Interviewer: The target is a bacterial carrier domain-containing protein.

Target sequence: MKRLCSLVAETLGIDANAVGPKTGPGNPPKWDSLAHIQLVAVIEETYGVQMSTEEIVNLQCVSDIATLLQEKGASID

Starting nanobody, numbered sequentially along the chain: QVQLVESGGGLVQAGGSLRLSCAASGFTDRILLMGWYRQAPGKEREFVAAITRRSGNTYYADSVKGRFTISRDNAKNTVYLQMNSLKPEDTAVYYCAVRTQDTDDPTKLFNYWGQGTQVTVSS

Computed backbone of the complex, before any changes:
């Protein structure tokens, strides 16, 4: 969880302490559609996974990303 | 040395098609994302399309959805932009761009770009 939140904070250009499990697209506002594309690419390469378009549009928060990564066999710890 | 070489630009009539190519070479770090942006005279650069290297997920600006198709060939480190139903407002210099994993500014969508190729659409 901590690694994933740090990755999100780096991509968004915000303080790591401002990113938690409930942080998601639109909150903060910097997490817009282009930032979302960027995050997807970074996460896929960092964790060695592939996400479908449907999975990507259904992500509502960092916790959803963590769950999806674990379902795909990635270690988020 | 790192290179992004665009080709396929030119002059075409409205309603026509062009296919842009961009070959990436000399990259020692992993490319995460490849794409295109464009800039018309007197305007700011505009995002056109991107494709994720790993999953091949594609993203388009609203102005080009349904008309442009981005694709890639990972074996050749090449990205393509098929541009159909071209309009005069598509006239711009089109820049190939990539995002690498080792970027020094992770807030930027792309961190390398080419010299650009001119696309001119006449009415």

Every structure and outcome here is computed rather than measured.

Would ordering the nanobody with L to F at position 33, R to K at 53, Y to F at 59 and L to M at 109 give me a better binder?

Designer: No, an equivalent one is predicted, so the starting sequence remains the working design. The binder's F33 trades target I37 for Q38, and its M109 moves from target Q38 to V42, while K53 and F59 behave like their predecessors. Hydrogen bonds form elsewhere, but binder R30 loses its salt bridge to target E45, so gains and losses may cancel.

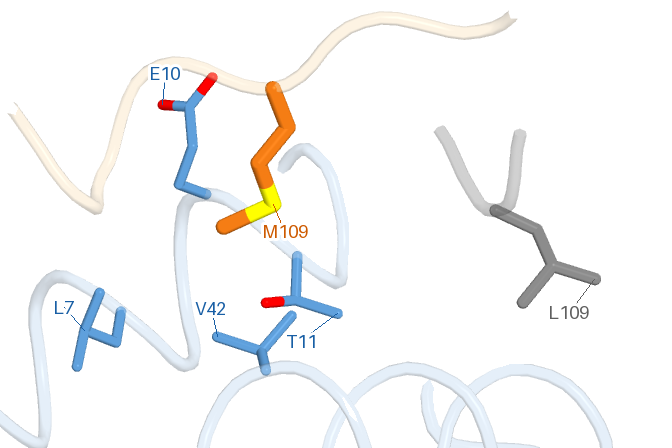
L to M at position 109 near target E10, T11 and V42, with the old binder overlaid on the new pose, the old side chain gray, the new orange and target residues blue. Each close-up shows one of several predicted models, with close polar atoms joined by dashes; the description keeps to bonds found in a majority of the models.

Interviewer: Is L to R at position 32 a gain or a loss for binding?

Designer: A large predicted loss. Binder L32, in CDR1, rests against target V42 and E45, whereas the mutant cannot be placed reliably. Arginine might seem a partner for that glutamate, but its long, charged side chain probably fits poorly beside the valine.

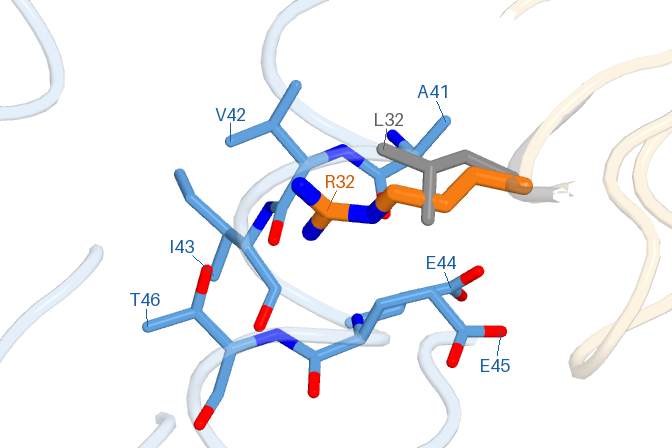
L to R at position 32, overlaid on the earlier pose near target A41, V42 and E45.

Interviewer: Tighter or looser binding after R to L at position 99?

Designer: Neither, really, by prediction, so arginine stays. Binder R99, in CDR3, only grazes target Q38 and V42. Leucine settles against Q38, but the backbone of binder P106 loses its hydrogen bond to that residue, perhaps offsetting the gain.

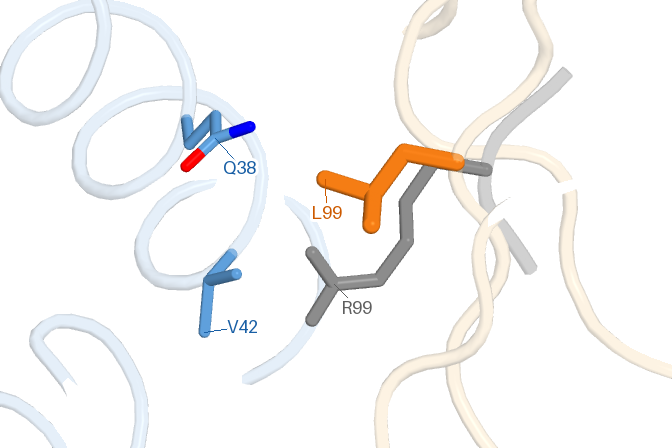
R to L at position 99, with target Q38 and V42.

Interviewer: With S to N at position 55, would you call the binder stronger or weaker?

Designer: Much weaker, as modelled. Binder S55, in CDR2, hydrogen-bonds to target E44 and lies against Q50. With asparagine, no dependable binding arrangement emerges, which suggests that this spot suits a small hydroxyl better than a larger amide.

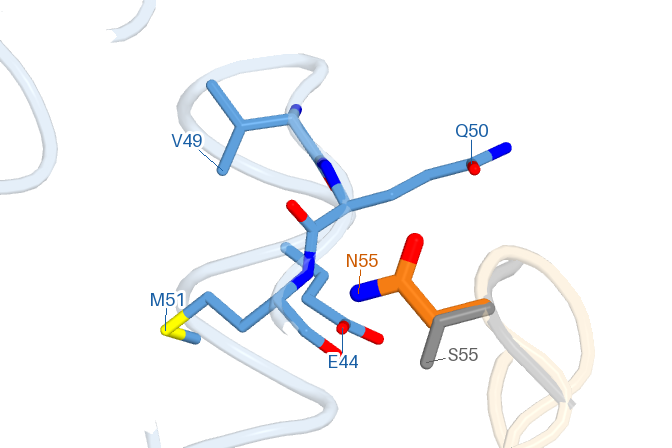
S to N at position 55, overlaid on the earlier pose near target E44 and Q50.

Interviewer: Would R to Y at position 99 give me a better binder than I have now?

Designer: Yes, a better one is predicted, and it becomes the working design. Tyrosine lies against both target Q38 and V42, which arginine only brushes. Its broad ring seems to cover a patch that leucine only partly reaches. Binder Q101 also gains a hydrogen bond to target T46, although binder P106 again loses its bond to Q38.

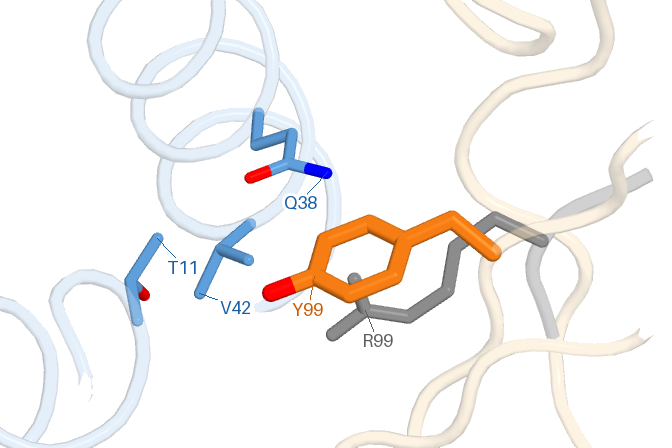
R to Y at position 99, with target T11, Q38 and V42.

Interviewer: Take L to F at position 32, S to T at 55, Y to F at 59 and T to Q at 107. Gain or loss?

Designer: A computed loss. Binder F32 and T55 keep their predecessors' partners, F59 adds target I56, and Q107 shifts from target E10 to S6. The backbone of binder R54 loses a hydrogen bond to target Q50, but the contacts offer no clear explanation.

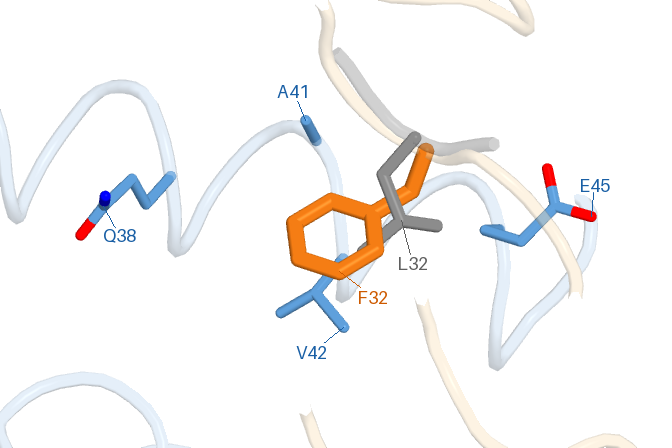
L to F at position 32, with target A41, V42 and E45.

Interviewer: Tighter or looser after L to V at position 32?

Designer: Tighter, by prediction, so V32 joins Y99 in the working design. Valine gives up target V42 but keeps A41 and E45, while binder L33 and T52 gain contact with A41. The shorter side chain may let those neighbours settle closer. Binder R54 loses its backbone bond here too, so that bond appears dispensable.

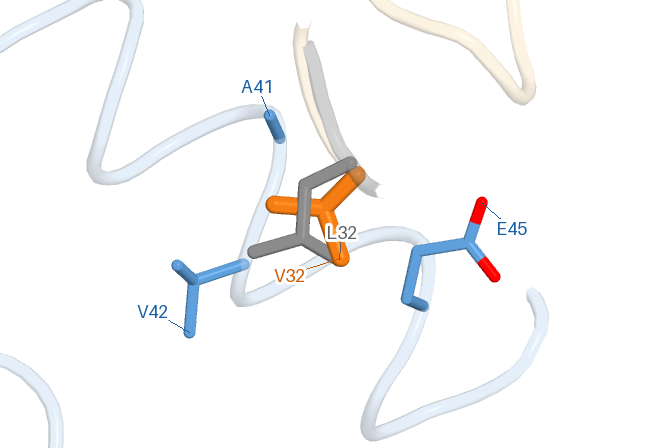
L to V at position 32, with target A41, V42 and E45.

Interviewer: Stronger or weaker with R to K at position 53, N to R at 57, Y to H at 99 and L to F at 109?

Designer: Far weaker, as computed, with no trustworthy placement on the target. In the working design, binder N57 hydrogen-bonds to target T53 and the M51 backbone, binder Y99 and L109 share target V42, and binder R53 skims target E45. Disturbing both CDR2 and CDR3 may be too much, but no single mutation can be blamed.

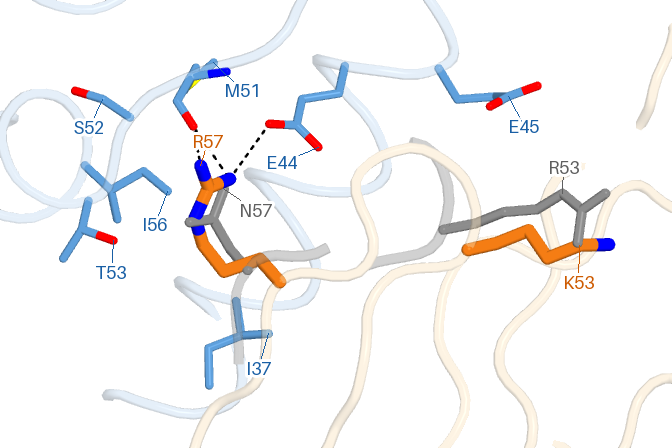
N to R at position 57 and R to K at 53, with target E45, M51, T53 and I56.

Interviewer: Would ordering R to L at position 54 get me a better binder?

Designer: No, I expect an equivalent one, so the working design keeps R54. That arginine lies along target E44, G48 and Q50, whereas leucine touches E44 and E45. Binder R30 and R53 gain salt bridges to E45, which may compensate.

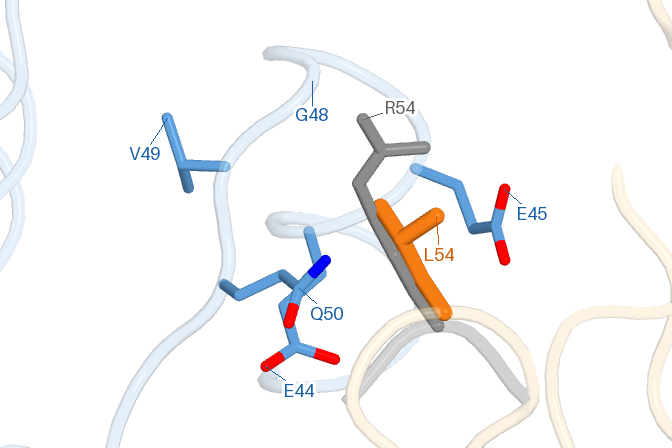
R to L at position 54, with target E44, E45, G48 and Q50.

Interviewer: Is the mutant with V to L at position 32, Y to F at 99, T to V at 100 and T to D at 103 a gain or a loss?

Designer: A large loss in the predictions, and the contacts don't explain it. Binder L32 regains target V42, and F99 keeps tyrosine's partners. Positions 100 and 103 have no lasting contact before or after. Undoing the favorable valine may contribute.

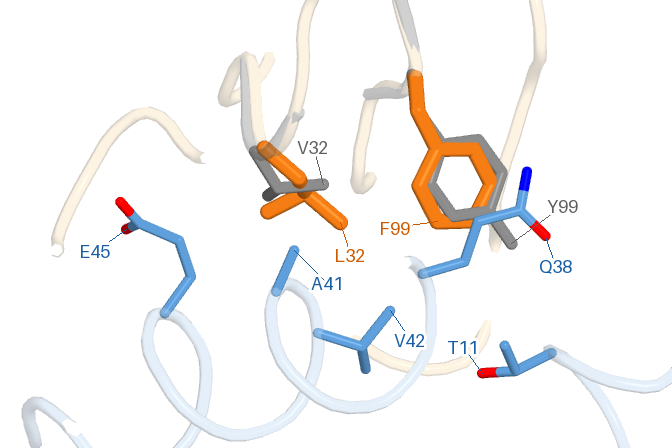
V to L at position 32 and Y to F at 99, with target Q38, A41, V42 and E45.

Interviewer: Tighter or looser after L to Y at position 33?

Designer: Looser, as modelled. Tyrosine keeps leucine's contacts with target Q38 and A41 and adds a hydrogen bond to Q38. However, binder N57 loses hold of target T53 and I56. The larger ring may gain its local bond at the cost of displacing CDR2.

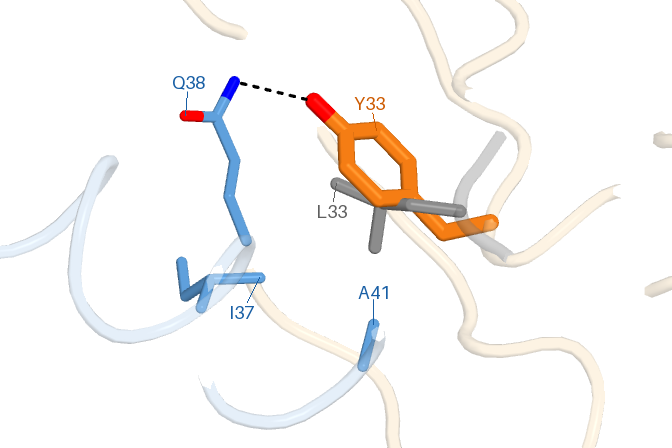
L to Y at position 33, with target I37, Q38 and A41.

Interviewer: Consider N to L at position 57, Y to L at 99, Q to L at 101 and L to N at 109. Stronger or weaker?

Designer: Much weaker, by prediction. Binder L57 keeps target I56 but loses asparagine's hydrogen bonds, L99 lets go of target V42, and L101 exchanges the bond to target T46 for contact with V42. Binder N109 hardly reaches target E10, T11 and V42, where leucine sits. The losses probably add up.

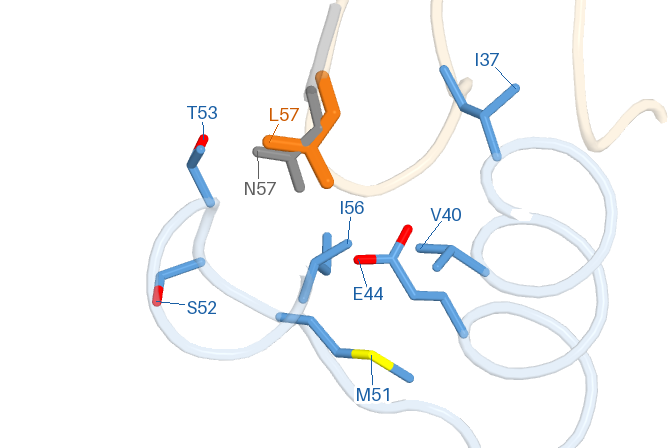
N to L at position 57, with target M51, T53 and I56.

Interviewer: Would I get a better binder from V to L at position 32, L to H at 33, S to A at 55 and N to T at 57?

Designer: No, a far worse one is predicted. Binder L32 regains target V42, but H33 loses target A41. Alanine lacks the hydroxyl that bonds to target E44, and threonine only brushes target M51 and I56. A loosened CDR2 is a plausible cause, though these mutations aren't separated.

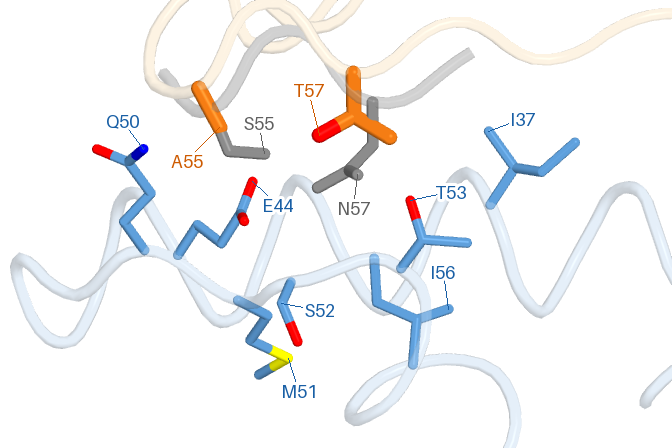
N to T at position 57 and S to A at 55, with target E44, Q50, M51 and I56.

Interviewer: Gain or loss from T to H at position 52, S to Q at 55, N to L at 57 and Q to F at 101?

Designer: A heavy computed loss, with no convincing bound arrangement. Binder T52 ordinarily sits against target I37 and A41, and the other replaced residues all make hydrogen bonds to the target. Glutamine at 55 may share asparagine's apparent difficulty there, but any of these mutations could contribute.

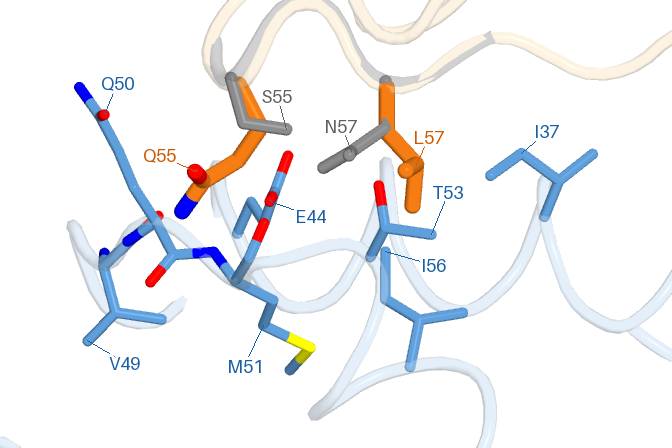
N to L at position 57 and S to Q at 55, overlaid on the earlier pose near target E44, Q50, M51 and I56.

Interviewer: Tighter or looser after D to F at position 29, T to I at 52, N to V at 57 and T to V at 107?

Designer: Much tighter, as predicted, and this becomes the working design. Binder I52 reaches target V40 as well as I37 and A41. Binder V57 gives up asparagine's hydrogen bonds but keeps target I56, and V107 trades target E10 for L7 while keeping S6. Position 29 has no stable contact either way. Binder R30 also recovers its salt bridge to target E45, and the binder's S55 backbone bonds to target E44. Matching nonpolar side chains to nonpolar surface probably helps, but the credit belongs to the group.

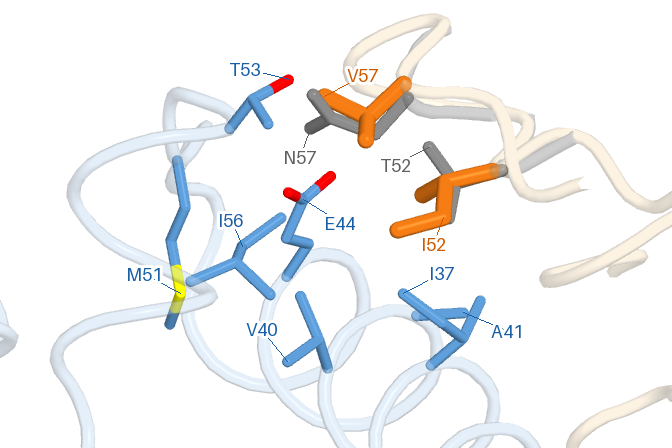
N to V at position 57 and T to I at 52, with target I37, V40, A41 and I56.

Interviewer: With V to N at position 57, would you call the result stronger or weaker?

Designer: Weaker, as modelled, so valine stays. Asparagine recovers the bond to the target's M51 backbone, but not the one to T53, and contact with target I56 disappears. This isolates valine as useful in the present setting, probably because that nonpolar contact is worth more than the hydrogen bond.

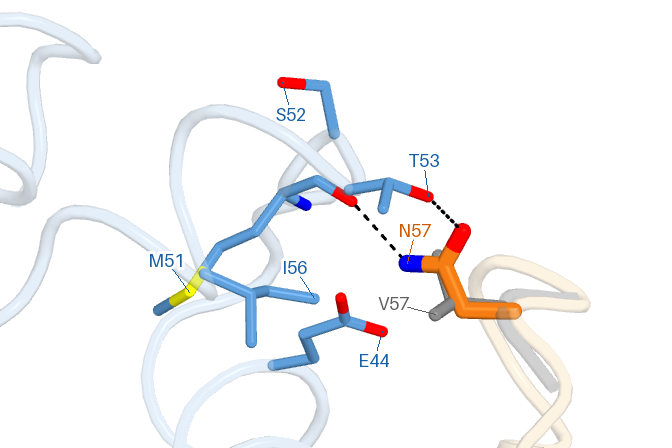
V to N at position 57, with target M51, T53 and I56.

Interviewer: Which design is best overall?

Designer: The working design, which is predicted to bind far better than the start, with a confidently modelled interface. It carries D to F at position 29, L to V at 32, T to I at 52, N to V at 57, R to Y at 99 and T to V at 107.

Its sequence: QVQLVESGGGLVQAGGSLRLSCAASGFTFRIVLMGWYRQAPGKEREFVAAIIRRSGVTYYADSVKGRFTISRDNAKNTVYLQMNSLKPEDTAVYYCAVYTQDTDDPVKLFNYWGQGTQVTVSS

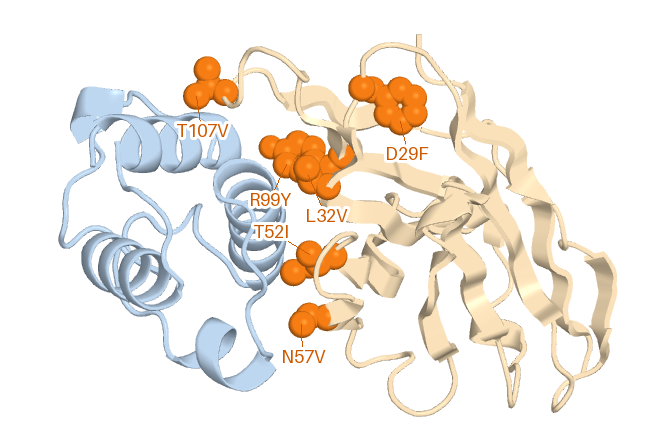
The whole final complex, with the target pale blue, the binder pale orange and side chains that differ from the start as orange spheres.

Interviewer: What does this target want from a binder?

Designer: The predictions favor nonpolar cover for the target's helical surface around I37, V40, A41 and V42, and for its I56. On the binder, single mutations support compact valines at 32 and 57 and a tyrosine at 99 spanning target Q38 and V42. Binder I52 and V107 have support only as part of a group, while L33, F47, Y59 and L109 extend the packing.

They also favor polar partners alongside that surface: a small serine at binder position 55 for target E44, arginines at 30, 53 and 54 for target E45, and glutamine at 101 for target T46. Position 54 tolerates leucine too.

They argue against arginine at binder position 32, tyrosine at 33 and asparagine at 55, and against giving up packing on target I56 just to gain a hydrogen bond.